# Shaping a nanobody against PaaZ

An arginine projected from a β-strand of the bifunctional protein PaaZ, meeting both acidic and aromatic side chains of the starting nanobody. All structures and binding effects described here were computed from models of the interface, not measured.

Target sequence: MEISQTPVSSRTHSPLASTETGGSDAAQVQPLYLEDMNVGDRWMSESREITADDVADFAILTGDNDPLHTEAGASSPFGEPVAHGLLGLSVLAGLSSQKPKVATLALVSIAEWQFEAPIFFGDVVRVCTEIEEIGQHGRRAGRVTWVRSLINQHGRVVQRGRFVSLVSTRARARRLSNIENEAPTDDTSSRGTLPAR

Starting nanobody: QVQLQESGGGLVQAGGSLRLSCTTSGRTSSIYSLSWFRQAPGEEREFVGAIFTDDGKTYYADSVKGRFTISRDNAKNTFYLQMNSLKTEDTAVYYCAALSLDVSASRLDFDYWGQGTQVTVSS

Structure prediction before any mutation:
């Protein structure tokens, strides 16, 4: 579980600045809402190793058993087995969902996605995310365009492109919270956990 | 923009040590990683090692692991490659390269490179 994050509200161009460092406990982490976002805001994810086991599991899950992703892939132009491009994209989506943590309502599209270089077994990846555009989507949400890059341990961009998502406003979240809190005073069940009487 | 300049190359005997520097300037706060590469004559460019600025983690090619160490001096905007126990096969031009991912200017200009510094290890 991610430890609390401080919202990024300015043009933070430092790639070194971690927005997740705070002394707050994990139970107090709030997601970024639309109002907390600015074009040019940037984040770097935690790192993650892509293992042979990950590739095998992805092949089983998806049914993509192409020999490129097995020991037979050593005879390919890459000289080694490679991870599925879509495994890399899936890992990127997971890593970027935690940093920053966002009040996401929906993934709308993935656009202009490029598989720039292979991912080899044992590679360590991380994600750089930047907000490129913030648009309106009704009164309670916005459409956010994110530019995302998957970066290996050598500092090479192996994938990049755009995600478009719908992000909740803070007002929408407060309205939903108020509806939940209008129930009779049954103290601690706001999370859906059954309280003891 | 980021500019990079290597220095510290030279001639050294096998078994010796040398420290390379990569001085950075411009929008240095936007640097996500600094990597070292080398290229010997007639060979392809080879990864040597990298440091990521967010968590300080380092990664090294197997051929240099245990002998080379990357470090950073933020006050001087400088990254170092400490090379110990040098071997003749370490002879190459060494380059530093920075990843900054400047999406507001151009997506095609994600990496910046120095001009290179020659390291020659004599037997």
């Amino acid at each position: 579980m991610e430890i609390s994050q401080t919202p990024v509200s300015s043009r933070t161009h430092s790639p070194l600045a971690s927005t997740e460092t705070g002394g707050s406990d994990a139970a107090q982490v709030q997601p970024l809402y639309l109002e907390d976002m600015n074009v040019g805001d940037r984040w770097m994810s935690e790192s993650r190793e892509i293992t042979a086991d990950d590739v095998a599991d992805f092949a089983i899950l998806t049914g993509d058993n192409d020999p490129l992703h097995t020991e037979a892939g050593a005879s390919s132009p890459f000289g080694e087995p490679v991870a599925h491009g879509l495994l890399g994209l899936s890992v990127l989506a997971g890593l970027s969902s935690q940093k920053p943590k966002v009040a996401t309502l929906a993934l709308v599209s993935i656009a202009e996605w490029q598989f720039e270089a292979p991912i080899f077994f044992g590679d360590v990846v991380r994600v750089c995310t930047e907000i490129e555009e913030i648009g309106q989507h009704g009164r309670r949400a916005g459409r956010v365009t994110w530019v995302r890059s998957l970066i290996n341990q050598h500092g090479r961009v192996v994938q990049r492109g755009r995600f478009v998502s719908l992000v909740s406003t803070r007002a929408r979240a407060r309205r939903l919270s108020n509806i939940e809190n209008e129930a009779p005073t049954d103290d601690t069940s706001s999370r859906g956990t059954l309280p003891a009487r | 923009q980021v500019q990079l300049q290597e220095s510290g190359g030279g001639l050294v005997q096998a078994g010796g040590s040398l420290r390379l520097s990569c001085t950075t300037s411009g929008r240095t706060s936007s640097i996500y990683s600094l990597s070292w590469f080398r290229q010997a004559p007639g060979e392809e460019r080879e990864f040597v090692g990298a440091i990521f600025t967010d968590d300080g983690k380092t990664y090294y090619a197997d051929s240099v692991k245990g002998r080379f160490t990357i470090s950073r001096d933020n006050a001087k905007n400088t990254f170092y490659l400490q090379m110990n126990s040098l071997k003749t096969e370490d002879t190459a031009v060494y380059y530093c390269a920075a990843l900054s991912l400047d999406v507001s200017a151009s997506r095609l200009d994600f990496d910046y490179w120095g001009q290179g510094t020659q390291v020659t290890v004599s037997s």

Numbering ran sequentially along each chain, without an antibody scheme. The target's arginine, Arg126, formed salt bridges with Asp54 and Asp55, lay against Phe52 and hydrogen-bonded to Tyr59, all in the binder's CDR2 loop. CDR1 and CDR3 covered a neighbouring nonpolar patch of target Met44, Cys128 and Ile151. Each variant was built on and compared with the baseline, the best design up to that point.

## 1. Positions 102 and 110

With glutamate in place of Asp102 and leucine in place of Phe110 in the binder's CDR3, predicted binding was stronger. Asp102 had only grazed target Arg42, and glutamate found no lasting partner. Phe110 had rested on target Arg160, whereas leucine met target Gly155 and Arg156.

The nanobody shifted, bringing its Leu108 against target Cys128 and into a backbone hydrogen bond with Arg160, while its Tyr32 left target Arg42. This new seating may have explained the gain, though neither change was tested alone. Both were carried forward.

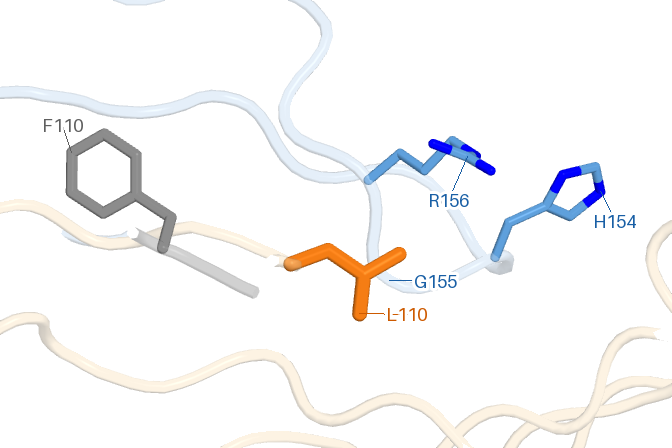
Leucine (orange) in place of Phe110 (gray) near target His154, Gly155 and Arg156 (blue), with the old binder laid onto the new pose. In every panel, a dashed line is a polar contact in that particular model; only those that persist from model to model count as bonds in the text.

## 2. Positions 35 and 55

Tyrosine in place of Ser35, together with tryptophan in place of Asp55, was predicted to be very harmful. The serine had hydrogen-bonded to the backbone of target His154, and the aspartate had paired with target Arg126. The variant could not be placed reliably, so crowding and loss of the charge pair remained only plausible causes.

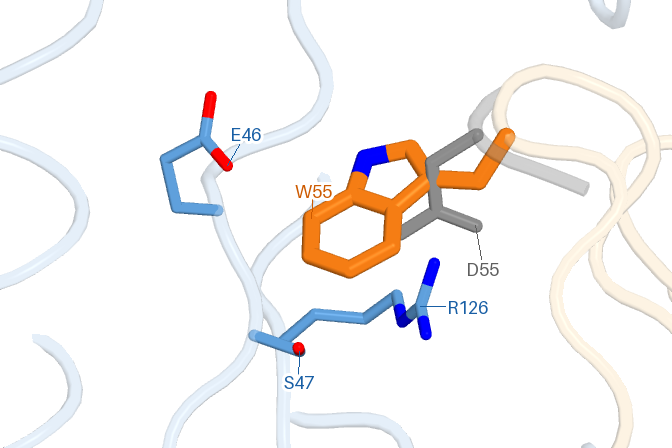
Tryptophan in place of Asp55, overlaid on the earlier pose near target Glu46, Ser47 and Arg126.

## 3. Positions 53 and 101

Arginine in place of Thr53 and isoleucine in place of Leu101 made the modelled interaction much weaker. Thr53 had merely brushed target Leu16, and arginine made no consistent contact. In a shifted pose, binder residue 101 moved from target Arg42 to Ile151. Added positive charge near an arginine-rich site, or isoleucine's branching close to the backbone, might have disturbed the loops.

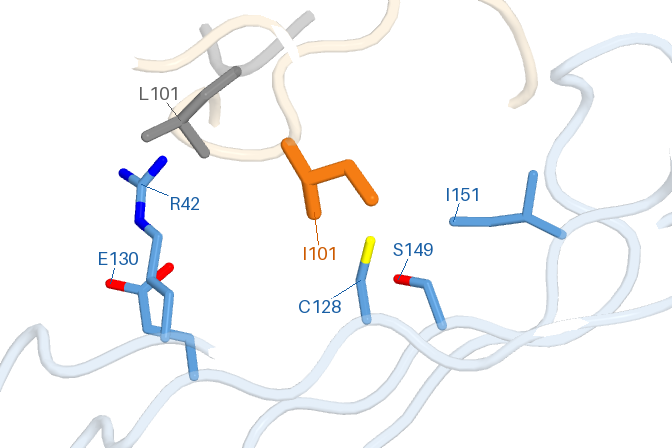
Isoleucine in place of Leu101, with target Arg42, Cys128 and Ile151.

## 4. Position 103

Glycine in place of Val103 was predicted to be helpful. In the baseline, this CDR3 valine had no persistent contact, whereas glycine made a backbone hydrogen bond to target Arg42. The binder's Tyr59 also settled against target Arg126. Glycine permits backbone angles that valine resists, which perhaps let the loop turn toward its new partner. This variant became the baseline.

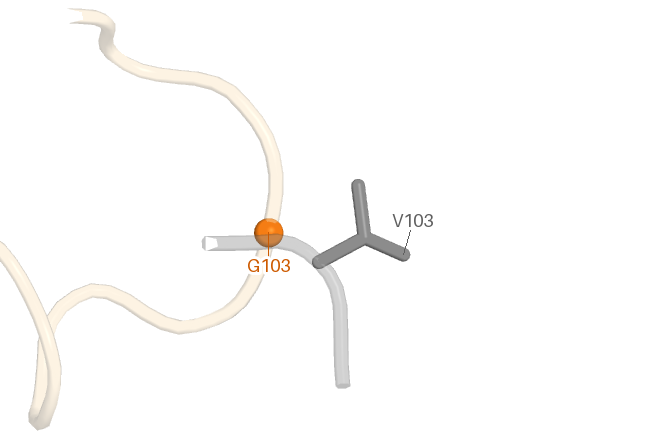
Glycine in place of Val103, with no target residue near enough to be drawn.

## 5. Position 52

With arginine in place of Phe52, predicted binding was far weaker. The CDR2 ring had lain against target Arg126 and Gln153, and no dependable arrangement emerged without it. The change probably removed a useful flat surface while setting one positive charge beside another.

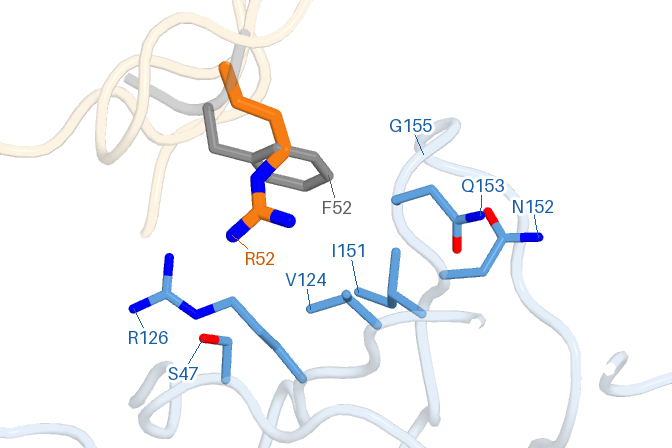
Arginine in place of Phe52, with target Arg126, Ile151 and Gln153.

## 6. Positions 52 and 108

Asparagine in place of Phe52, combined with aspartate in place of Leu108, greatly weakened the modelled interaction. Asparagine still touched target Arg126 and even hydrogen-bonded to it, but lost Gln153. Leu108 had covered target Cys128, Ile151 and Val157 and made a backbone hydrogen bond to Arg160; aspartate kept none of this.

The pose moved, and binder Asp54 took over the salt bridge from Asp55. Burying a carboxylate against nonpolar residues is costly, although that effect could not be separated from losing the ring.

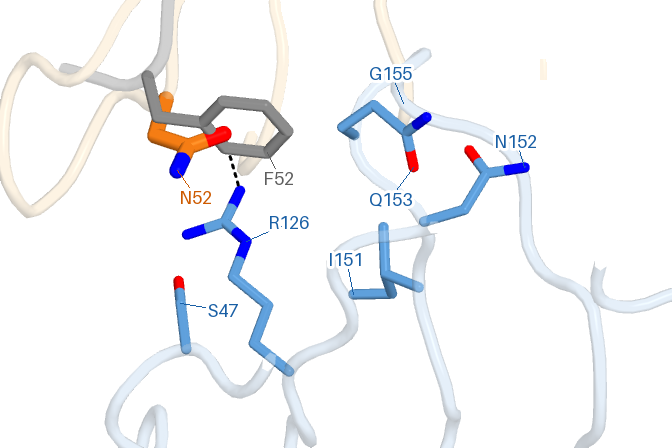
Asparagine in place of Phe52, with target Ser47, Arg126 and Gln153.

## 7. Positions 35 and 52

A variant with threonine in place of Ser35 and tyrosine in place of Phe52 was predicted to bind much more weakly. The original residues had engaged the target's His154 backbone and its Arg126 and Gln153, respectively. Only a methyl and a hydroxyl group were added, yet the modelled complex became uncertain, suggesting little spare room at one or both positions.

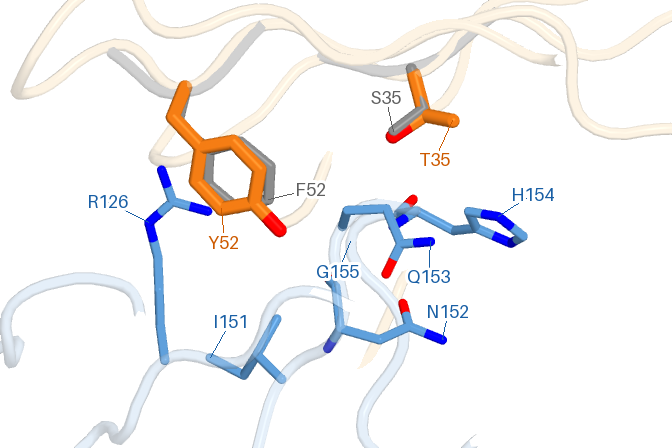
Tyrosine in place of Phe52 and threonine in place of Ser35, overlaid on the earlier pose near target Arg126, Gln153 and His154.

## 8. Positions 32 and 59

With asparagine in place of Tyr32 and leucine in place of Tyr59, the modelled interaction got far weaker. Tyr32 had leaned on target Met44 and Arg126. Tyr59 had spanned target Val124, Arg126 and Gln153, hydrogen-bonding to the arginine. No trustworthy pose remained, possibly because the smaller side chains could not replace the aromatic surfaces around that arginine.

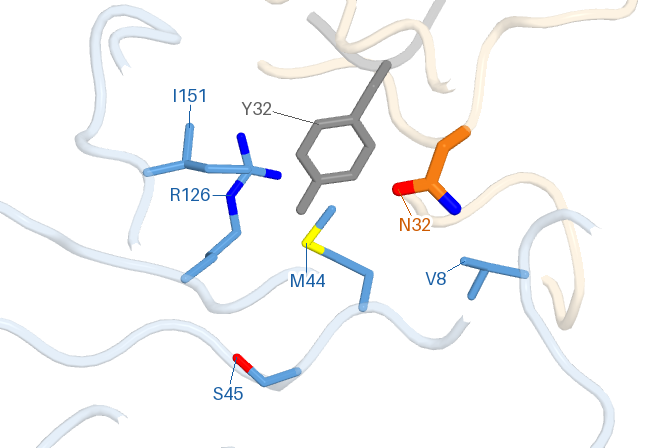
Asparagine in place of Tyr32, with target Met44, Arg126 and Ile151.

## 9. Position 52

Glutamine in place of Phe52 was predicted to be highly harmful. The ring's contacts with target Arg126 and Gln153 gave way to an unresolved binding mode. Because glutamine is neutral, charge repulsion could not be the whole explanation at this position; loss of the ring was a likelier common cause.

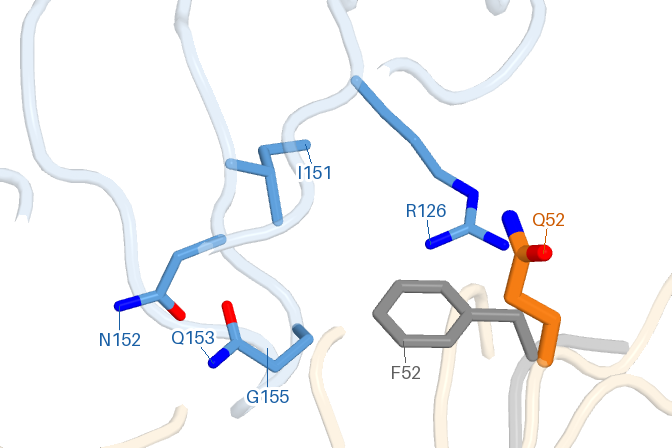
Glutamine in place of Phe52, overlaid on the earlier pose near target Arg126, Ile151 and Gln153.

## 10. Positions 52 and 106

Pairing glutamine in place of Phe52 with tryptophan in place of Ser106 left predicted binding far weaker than the baseline's. Ser106, in CDR3, had made a backbone hydrogen bond to target Arg160, but the variant's placement was too doubtful to assign contacts. Glutamine alone had already caused a large predicted loss, so this showed only that tryptophan did not rescue it.

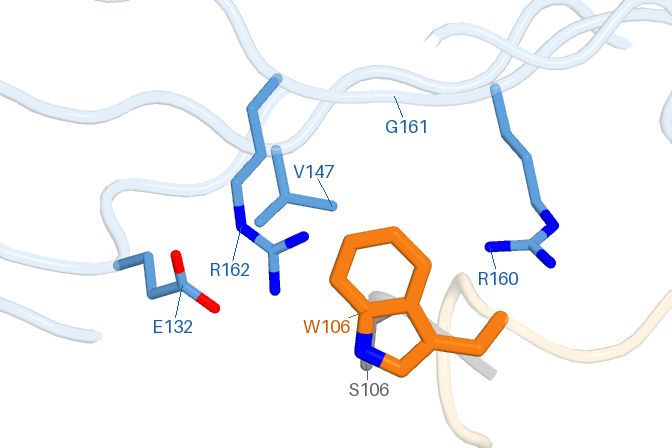
Tryptophan in place of Ser106, with target Val147, Arg160 and Arg162.

## 11. Positions 33 and 110

Glycine in place of Ser33, with phenylalanine back in place of Leu110, sharply weakened the modelled interaction. Ser33 had scarcely reached target Gly155, and glycine held no stable contact. Phenylalanine kept leucine's contact with target Arg156 and added Gly155. However, the binder shifted, and its Tyr32 and Tyr59 both stopped packing against target Arg126. Those losses may have outweighed the new contacts, and either change could have been responsible.

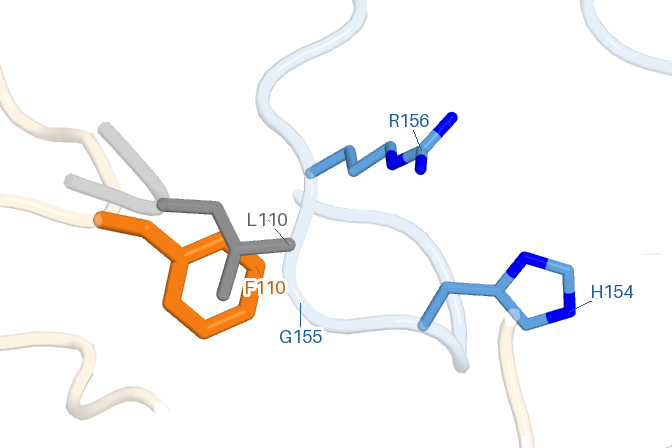
Phenylalanine in place of Leu110, with target His154, Gly155 and Arg156.

## 12. Position 105

Tryptophan in place of Ala105 was predicted to be harmless, leaving binding about the same. The CDR3 alanine had touched target Glu130 and Val147; the indole spread across target Arg42, Met44, Cys128, Thr129 and Glu130. Meanwhile, binder Leu108 lost target Ile151 and Val157, while binder Tyr32 and Phe52 reached that isoleucine. Gains and losses apparently cancelled, and the baseline kept alanine.

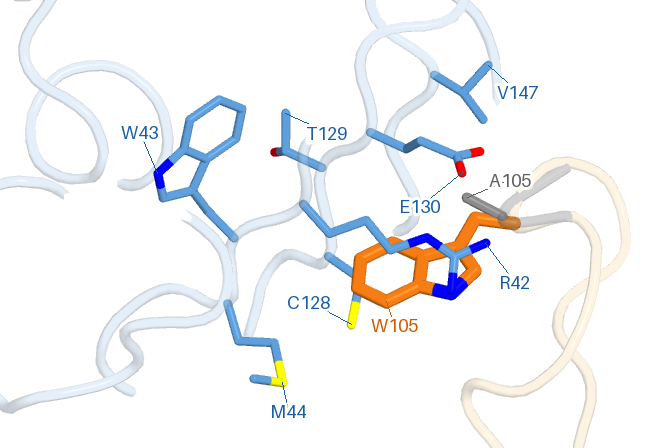
Tryptophan in place of Ala105, with target Arg42, Met44, Cys128 and Glu130.

## 13. Position 52

Leucine in place of Phe52 made predicted binding much weaker. Phenylalanine had fitted against target Arg126 and Gln153, but leucine yielded no convincing complex. Nonpolar character alone therefore seemed insufficient. An aromatic face can attract arginine's flat, charged guanidinium group in a way that leucine cannot.

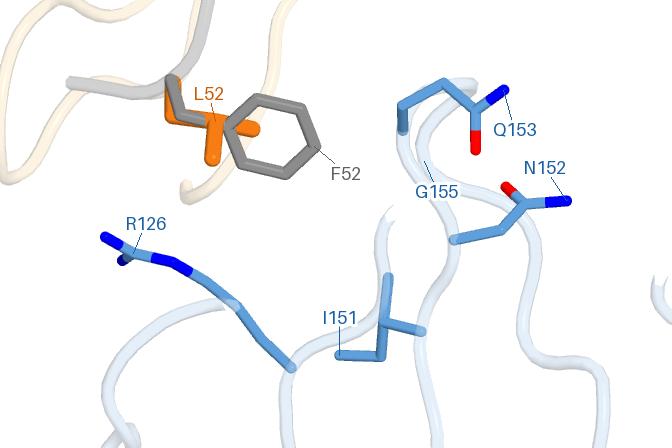
Leucine in place of Phe52, with target Arg126, Ile151 and Gln153.

## 14. Positions 35 and 110

Threonine in place of Ser35 and glutamine in place of Leu110 were together predicted to be very harmful. Threonine preserved the hydrogen bond to the backbone of target His154. Glutamine traded leucine's packing against target Arg156 for a hydrogen bond to the Gly155 backbone, and binder Tyr59 lost its packing against target Arg126. These modest differences did not readily explain so large an effect.

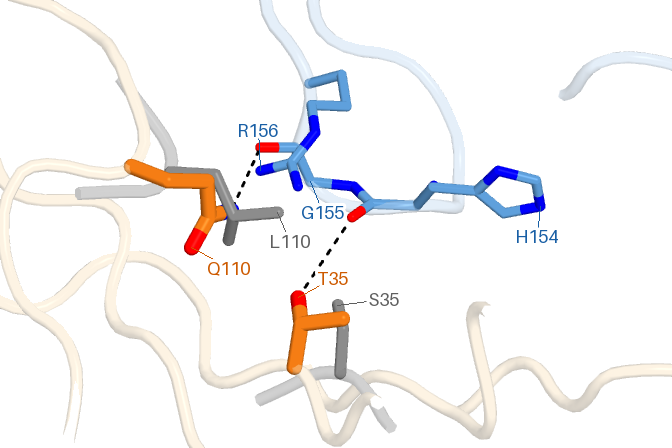
Glutamine in place of Leu110 and threonine in place of Ser35, with target His154, Gly155 and Arg156.

## 15. Positions 59 and 101

With tryptophan in place of Tyr59 and phenylalanine in place of Leu101, the modelled interaction got much weaker. Tryptophan retained target Val124 and Gln153 but lost both packing and hydrogen bonding with Arg126. Phenylalanine lay against target Arg42 and Cys128, giving up leucine's backbone hydrogen bond to Arg42 and its contact with Met44.

The larger rings may have driven the accompanying shift in pose. New salt bridges from binder Asp54 and Asp109 to target Arg126 and Arg160, respectively, did not compensate.

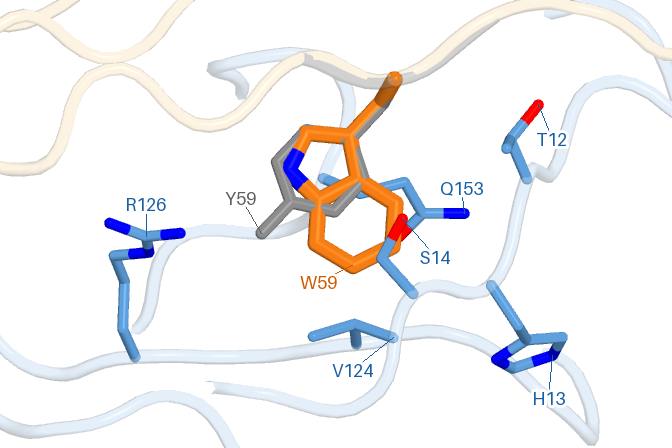
Tryptophan in place of Tyr59 near target Val124, Arg126 and Gln153, with the old binder laid onto the new pose.

## What the target favored

The best design was variant 4, with glutamate in place of Asp102, glycine in place of Val103 and leucine in place of Phe110. Its predicted binding was far stronger than the starting nanobody's, and its interface was modelled with confidence.

Final nanobody: QVQLQESGGGLVQAGGSLRLSCTTSGRTSSIYSLSWFRQAPGEEREFVGAIFTDDGKTYYADSVKGRFTISRDNAKNTFYLQMNSLKTEDTAVYYCAALSLEGSASRLDLDYWGQGTQVTVSS

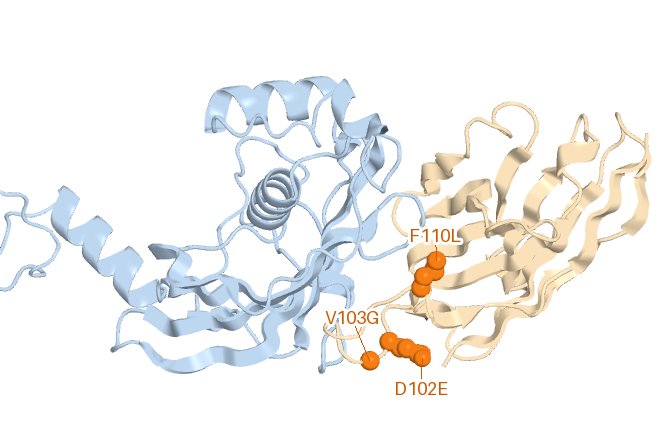
The final complex, with the target pale blue, the binder pale orange and side chains that differ from the start as orange spheres.

The predictions favored surrounding target Arg126 with the binder's aromatic Tyr32, Phe52 and Tyr59 and its acidic Asp55. The evidence was clearest for Phe52, where arginine, glutamine and leucine were each very harmful alone. A small serine at binder position 35 appeared to suit the backbone of target His154, although it was only ever changed alongside another residue.

In CDR3, the models favored backbone hydrogen bonds from Leu101 and Gly103 to target Arg42, and from Ser106 and Leu108 to target Arg160. Leucines at binder positions 99 and 108 covered the nonpolar patch around target Ile151, and another at 110 rested against target Arg156. Binder position 105 accepted either alanine or tryptophan.

The predictions argued against removing the Phe52 ring and, less certainly, against enlarging binder residue 35 or making 108 and 110 polar. Extra hydrogen bonds or salt bridges brought no predicted benefit in variants that also lost aromatic packing around target Arg126.